# Mutations in a minibinder against a Corynebacterium YchJ-like protein

The target was the YchJ-like middle NTF2-like domain-containing protein from Corynebacterium.

Target sequence: MSDFPLSDACPCQSGLCYGDCCFLLHRKMRSAPTAEALMRSRYSAFVLLNADYLLYSWHPSTAPTTLEFDRDLTWNGLSITHTSGGGPFDAVGSVTFMAYYECAGVKNTLTEKSHFSRWEKRWVYESGIVTG

Starting binder: GENGAYYNENEEDLLENMEIILENVLETQELRARQAGLSSSTVERLMREQERELRRLMRAFREDGLSPRDFLRQGRSIYEKFLELVEEAA

All structures and effects on binding described here were computed, not measured.

## Binder helix 1 near target K121 and R118

In the first step, D13E scored far above the starting design. Binder D13, in helix 1, had only grazed target K121, and E13 made no steady target contact, so the position's own contacts did not explain the gain. Further along the helix, binder N24 gained packing on target P88 and a hydrogen bond to target R118, while binder E27 began to pack on target P33. The mutation was carried forward.

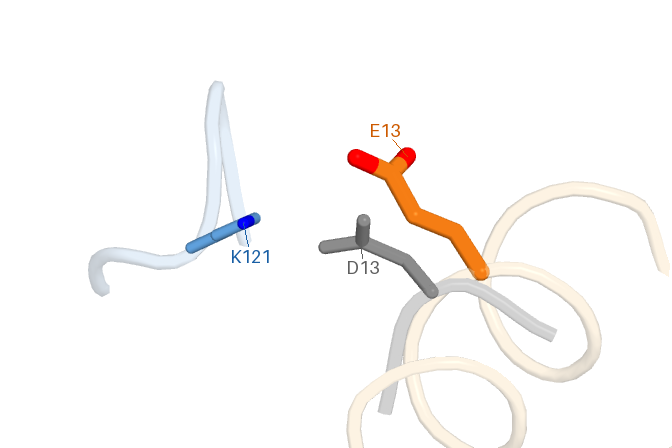
D13E near target K121, with the old side chain in gray, the new one in orange and target residues in blue. Only one of the repeated predictions is pictured each time, with dashes for its possible hydrogen bonds; the description keeps to bonds found in a majority of the models.

E11S scored below the best design so far and was dropped. Binder E11 had brushed target A91, whereas S11 had no steady partner. Binder L14 also lost its packing on target F89 and R118, and binder N24 lost its hydrogen bond to R118. Serine favors helices less than glutamate does, so it may have loosened this stretch.

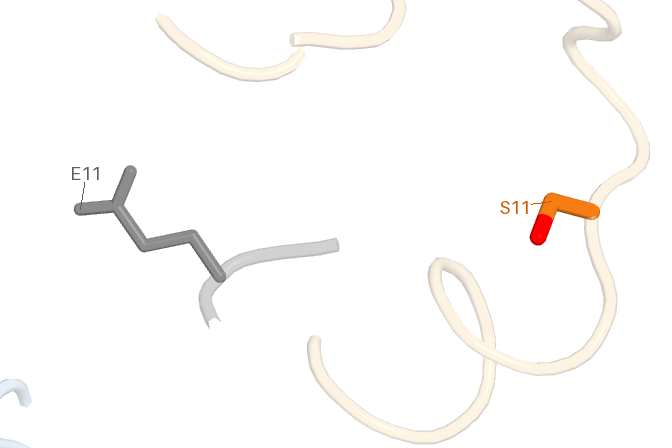
E11S, with the old binder laid onto the new pose and no target residue close enough to be drawn.

L14K also fell below the best design so far and was not kept. Binder L14 had packed on target F89, D90 and R118, but K14 held none of these contacts, and binder L72 lost its packing on F89. A positive charge was probably a poor match for a patch containing an aromatic ring and an arginine, even with an aspartate nearby.

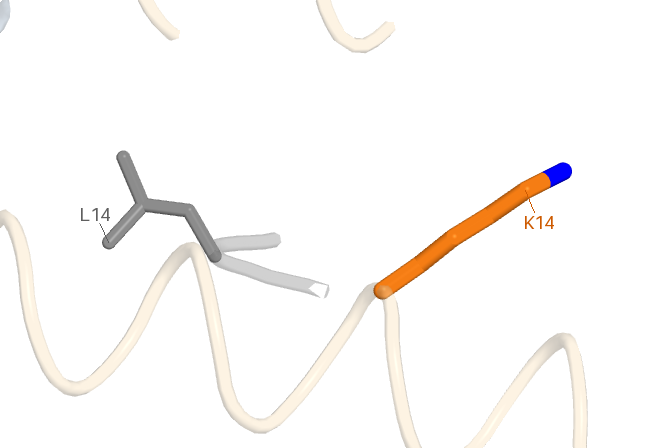
L14K, with the old binder laid onto the new pose and no target residue near enough to be shown.

## The middle and far end of helix 1

The next step, Q35D, scored far below the best design so far and was discarded. Binder Q35 had formed a hydrogen bond to the backbone of target S14 and packed on target L16. D35 made only glancing contact with target S14 and G15. Aspartate is shorter than glutamine and normally cannot donate a side-chain hydrogen bond, which probably left it unable to engage this loop.

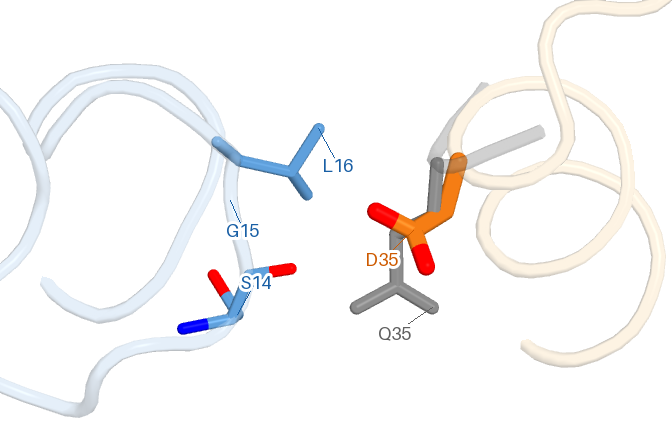
Q35D beside target S14, G15 and L16.

With I21L, the design scored far below the best so far, and isoleucine was retained. Binder I21 had packed on target F89, and L21 touched both P88 and F89, but the pose shifted. Binder E27 gained a salt bridge with target R30, while binder I20 lost target K121 and binder N24 lost target P88 and R118. The two side chains are isomers, so the site appeared sensitive to where the side chain branches.

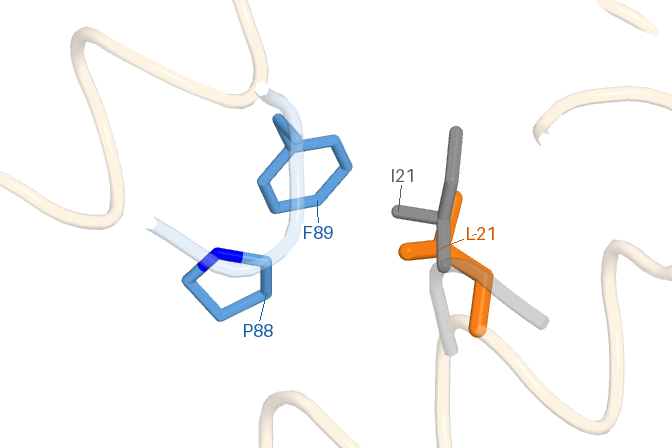
I21L against target P88 and F89.

E27I scored above the best design so far and replaced it. Binder E27 had packed on target P33 alone, whereas I27 packed on both R30 and P33. A nonpolar side chain plausibly suited the proline ring and the hydrocarbon portion of the arginine. The gain came despite the loss of binder L14's packing on target F89 and R118 and of binder N24's hydrogen bond to R118. E11S had lost the same contacts, so their loss alone was unlikely to explain that earlier decline.

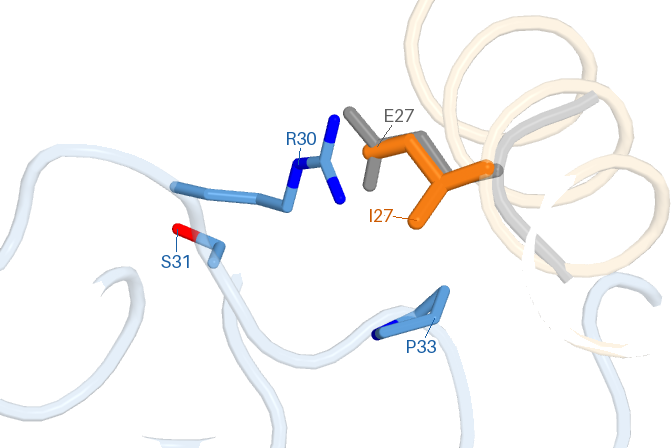
E27I beside target R30, S31 and P33.

## The N-terminal part of helix 1

N17D scored level with the best design so far, now carrying D13E and E27I, and was not adopted. The hydrogen bond from binder N17 to target K121 became a salt bridge, and binder T28 gained packing on target T34. Either polar group seemed adequate for the lysine, perhaps because water competes strongly with surface ion pairs.

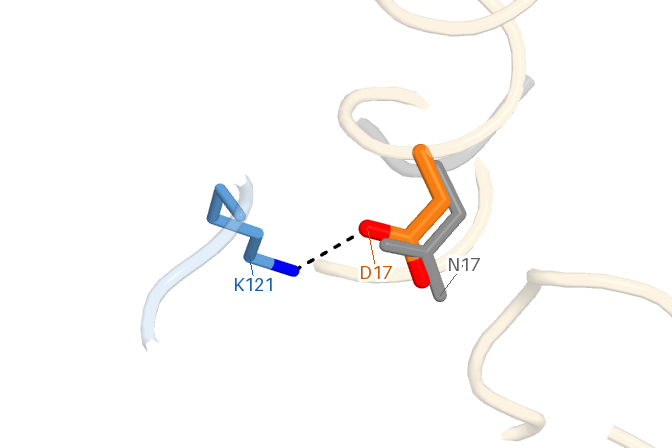
N17D next to target K121.

Y6L made no appreciable difference, and the best design so far was unchanged. Neither tyrosine nor leucine at binder position 6 had a steady target contact, consistent with a site outside the interface.

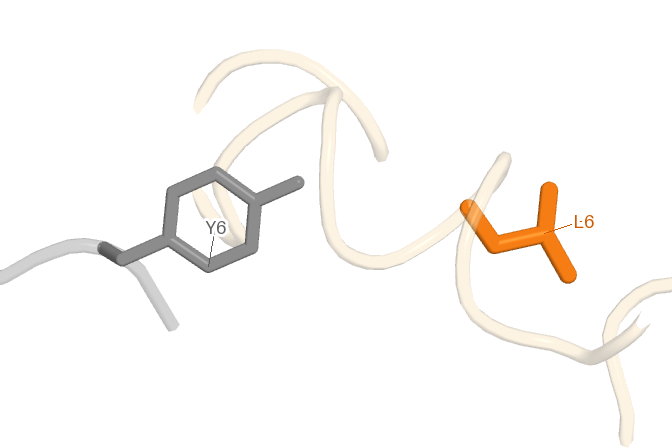
Y6L, with the old binder laid onto the new pose and no target residue within drawing distance.

The neighboring mutation, Y7F, likewise scored about the same and was left out. Binder position 7 had no steady target contact with or without its hydroxyl group. Binder T28 again picked up target T34, with no evident benefit.

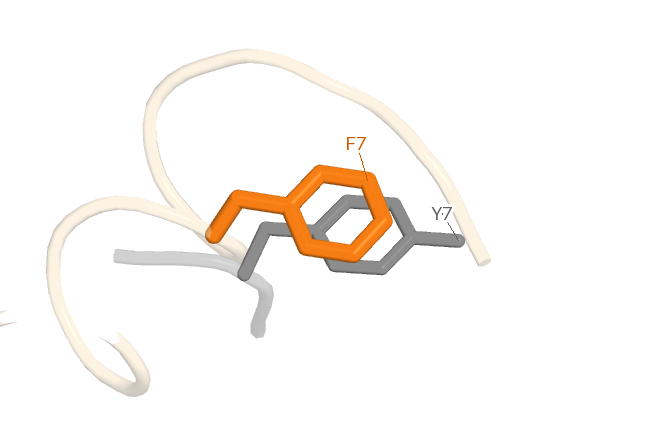
Y7F, with no target residue close enough to be drawn.

## Helix 1 along target P33, P88, F89 and K121

V25A scored on a par with the best design so far and was not carried forward. Binder A25 packed on target P88 and F89, as V25 had. Around it, binder N17 switched its hydrogen bond from target K121 to R118, binder I21 gained target R118, and binder L22 gained target F89. Binder I27 lost target P33, and binder Q35 lost target L16. The smaller side chain was apparently accommodated by an even trade of contacts.

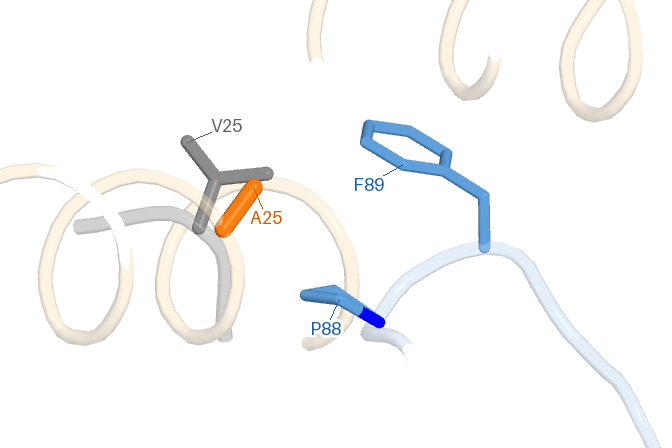
V25A against target P88 and F89.

E13I scored far below the best design so far and was rejected. Binder E13 lay just within reach of target K121 in that design, while I13 had no steady contact. Binder N24 regained its hydrogen bond to target R118, so the contacts offered little explanation. Removing a negative charge near the lysine may have cost a longer-range attraction.

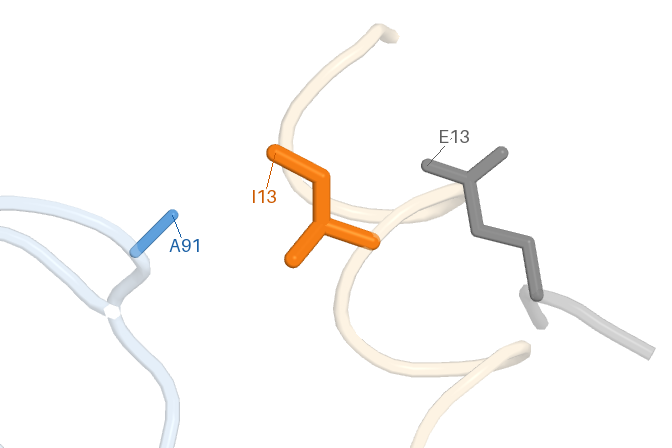
E13I, with the old binder laid onto the new pose and target A91 drawn.

For I27D, the outcome was also far below the best design so far, and I27 stayed. Binder D27 kept the packing on target P33 but lost R30, and the pose shifted. New hydrogen bonds from binder N24 to target R118 and from binder R76 to the target F89 backbone did not compensate, nor did packing of binder L72 on F89. Taken with E27I, this suggested that position 27 benefited more from nonpolar surface than from a charge opposite to the arginine's.

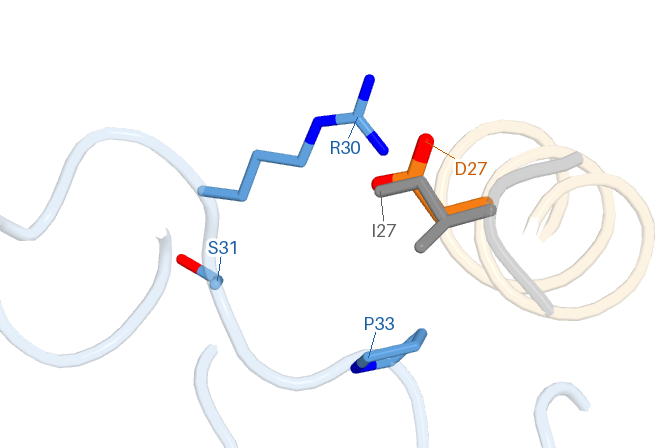
I27D beside target R30, S31 and P33.

N24F scored far below the best design so far and was set aside. Binder N24 had packed on target P33 and P88, and F24 kept both and added S31. Salt bridges formed between binder R34 and target D20 and between binder R76 and target D90, while binder N17 lost its hydrogen bond to target K121. The contacts did not readily account for so large a drop, although the ring may have been too bulky between the prolines.

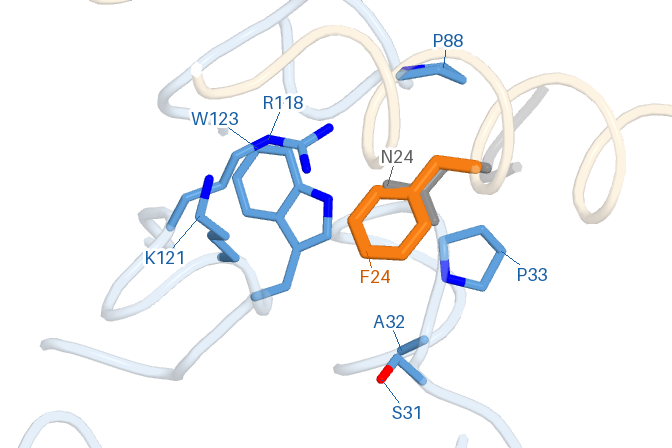
N24F among target S31, A32, P33, P88, R118, K121 and W123.

A smaller hydrophobic replacement, N24L, also landed far below the best design so far and was dropped. Binder L24 packed on target P33 but not P88, and the pose shifted. Binder N10, N17 and T28 gained packing on target A91, K121 and P33, respectively, while binder R76 lost target F89. The two results implied that position 24 needed the compact shape or the polarity of asparagine.

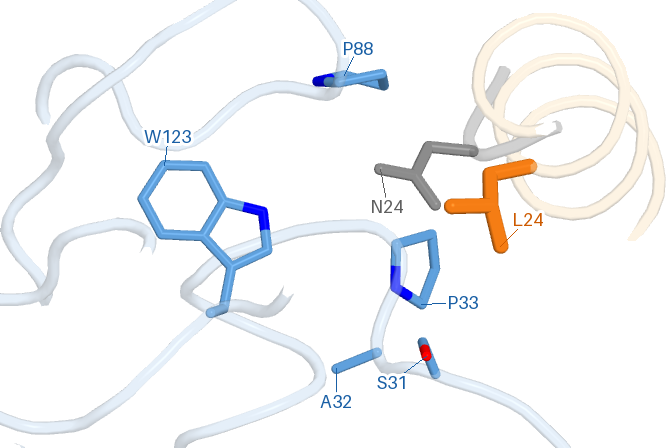
N24L among target S31, A32, P33, P88 and W123.

The reversion E13D scored about the same as the best design so far, and E13 was retained. Both acidic side chains only skimmed target K121. The large advantage of glutamate in the first step therefore did not recur with I27 present, and may have depended on the surrounding sequence. Given the E13I result, charge at binder position 13 seemed to matter more than length in this background.

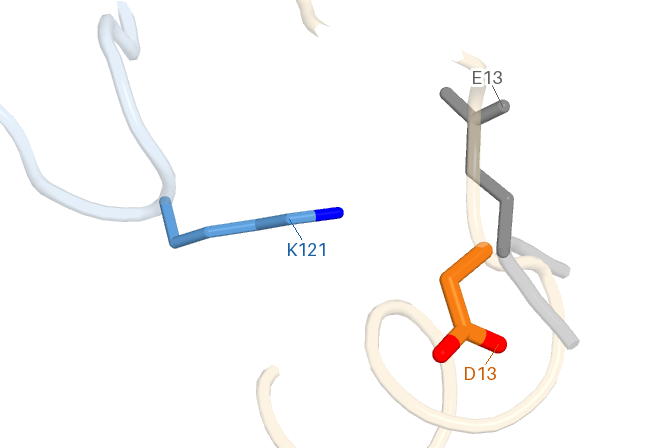
E13D near target K121.

I21W scored far below the best design so far and was not kept. Binder W21 still packed on target F89, but the pose shifted. Binder L31 gained target S14, and binder R76 gained a hydrogen bond to the target F89 backbone and a salt bridge with target D90. Binder N17 and I20, however, lost target K121, and binder N24 lost target P88. As with leucine, a different shape at position 21 appeared to pull its neighbors off their partners.

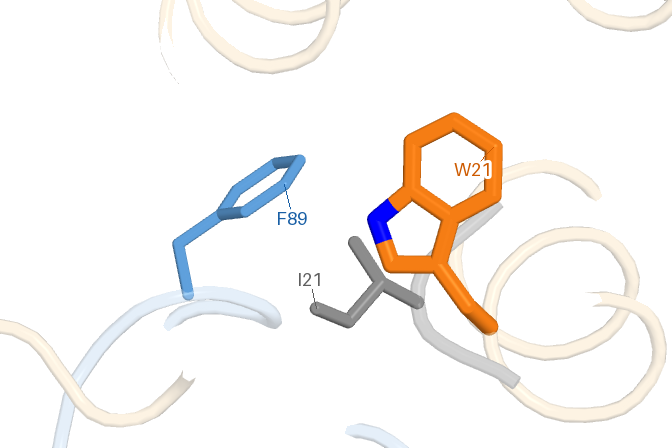
I21W against target F89, with the old binder laid onto the new pose.

E16A left the outcome essentially unchanged and was not adopted. Binder E16 had packed on target K121, whereas A16 hardly reached it. This contact seemed dispensable, possibly because other binder residues also met the lysine.

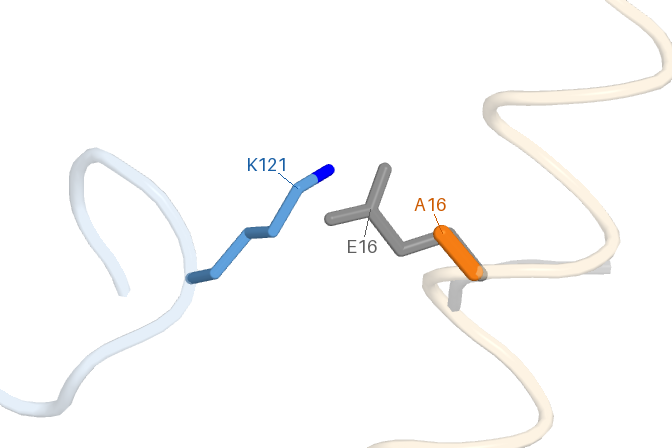
E16A near target K121.

## The resulting design

The best design overall carried D13E and E27I. It scored far above the starting design, and its interface was predicted with confidence.

Final binder: GENGAYYNENEEELLENMEIILENVLITQELRARQAGLSSSTVERLMREQERELRRLMRAFREDGLSPRDFLRQGRSIYEKFLELVEEAA

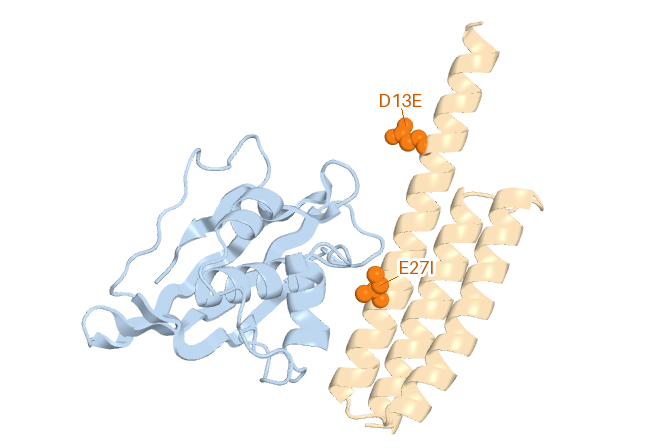
The whole final complex, with the target in pale blue, the binder in pale orange and the side chains that differ from the start as orange spheres.

## What the target wants from a binder

The predictions favored a helix laid along the target's loops. Target P88 and F89 formed the nonpolar center, covered by binder I21, N24 and V25 from helix 1 and by binder R76 and Y79 from helix 3, the latter pair untested. Binder position 21 preferred isoleucine, position 24 preferred asparagine, and position 25 accepted valine or alanine. Binder position 27 was best as a nonpolar residue against target R30 and P33, and position 35 favored glutamine, which reached target S14 and L16.

Near target K121, on which binder I20 packed, the predictions favored an acidic residue at binder position 13 and accepted asparagine or aspartate at 17. Binder positions 6, 7 and 16 tolerated the mutations tried. The changes to avoid in the binder were leucine or tryptophan at 21, leucine or phenylalanine at 24, aspartate at 27 or 35, isoleucine at 13 and, less severely, serine at 11 or lysine at 14. Added salt bridges did not raise predicted binding in any step where they appeared, and every mutation that shifted the pose scored far lower.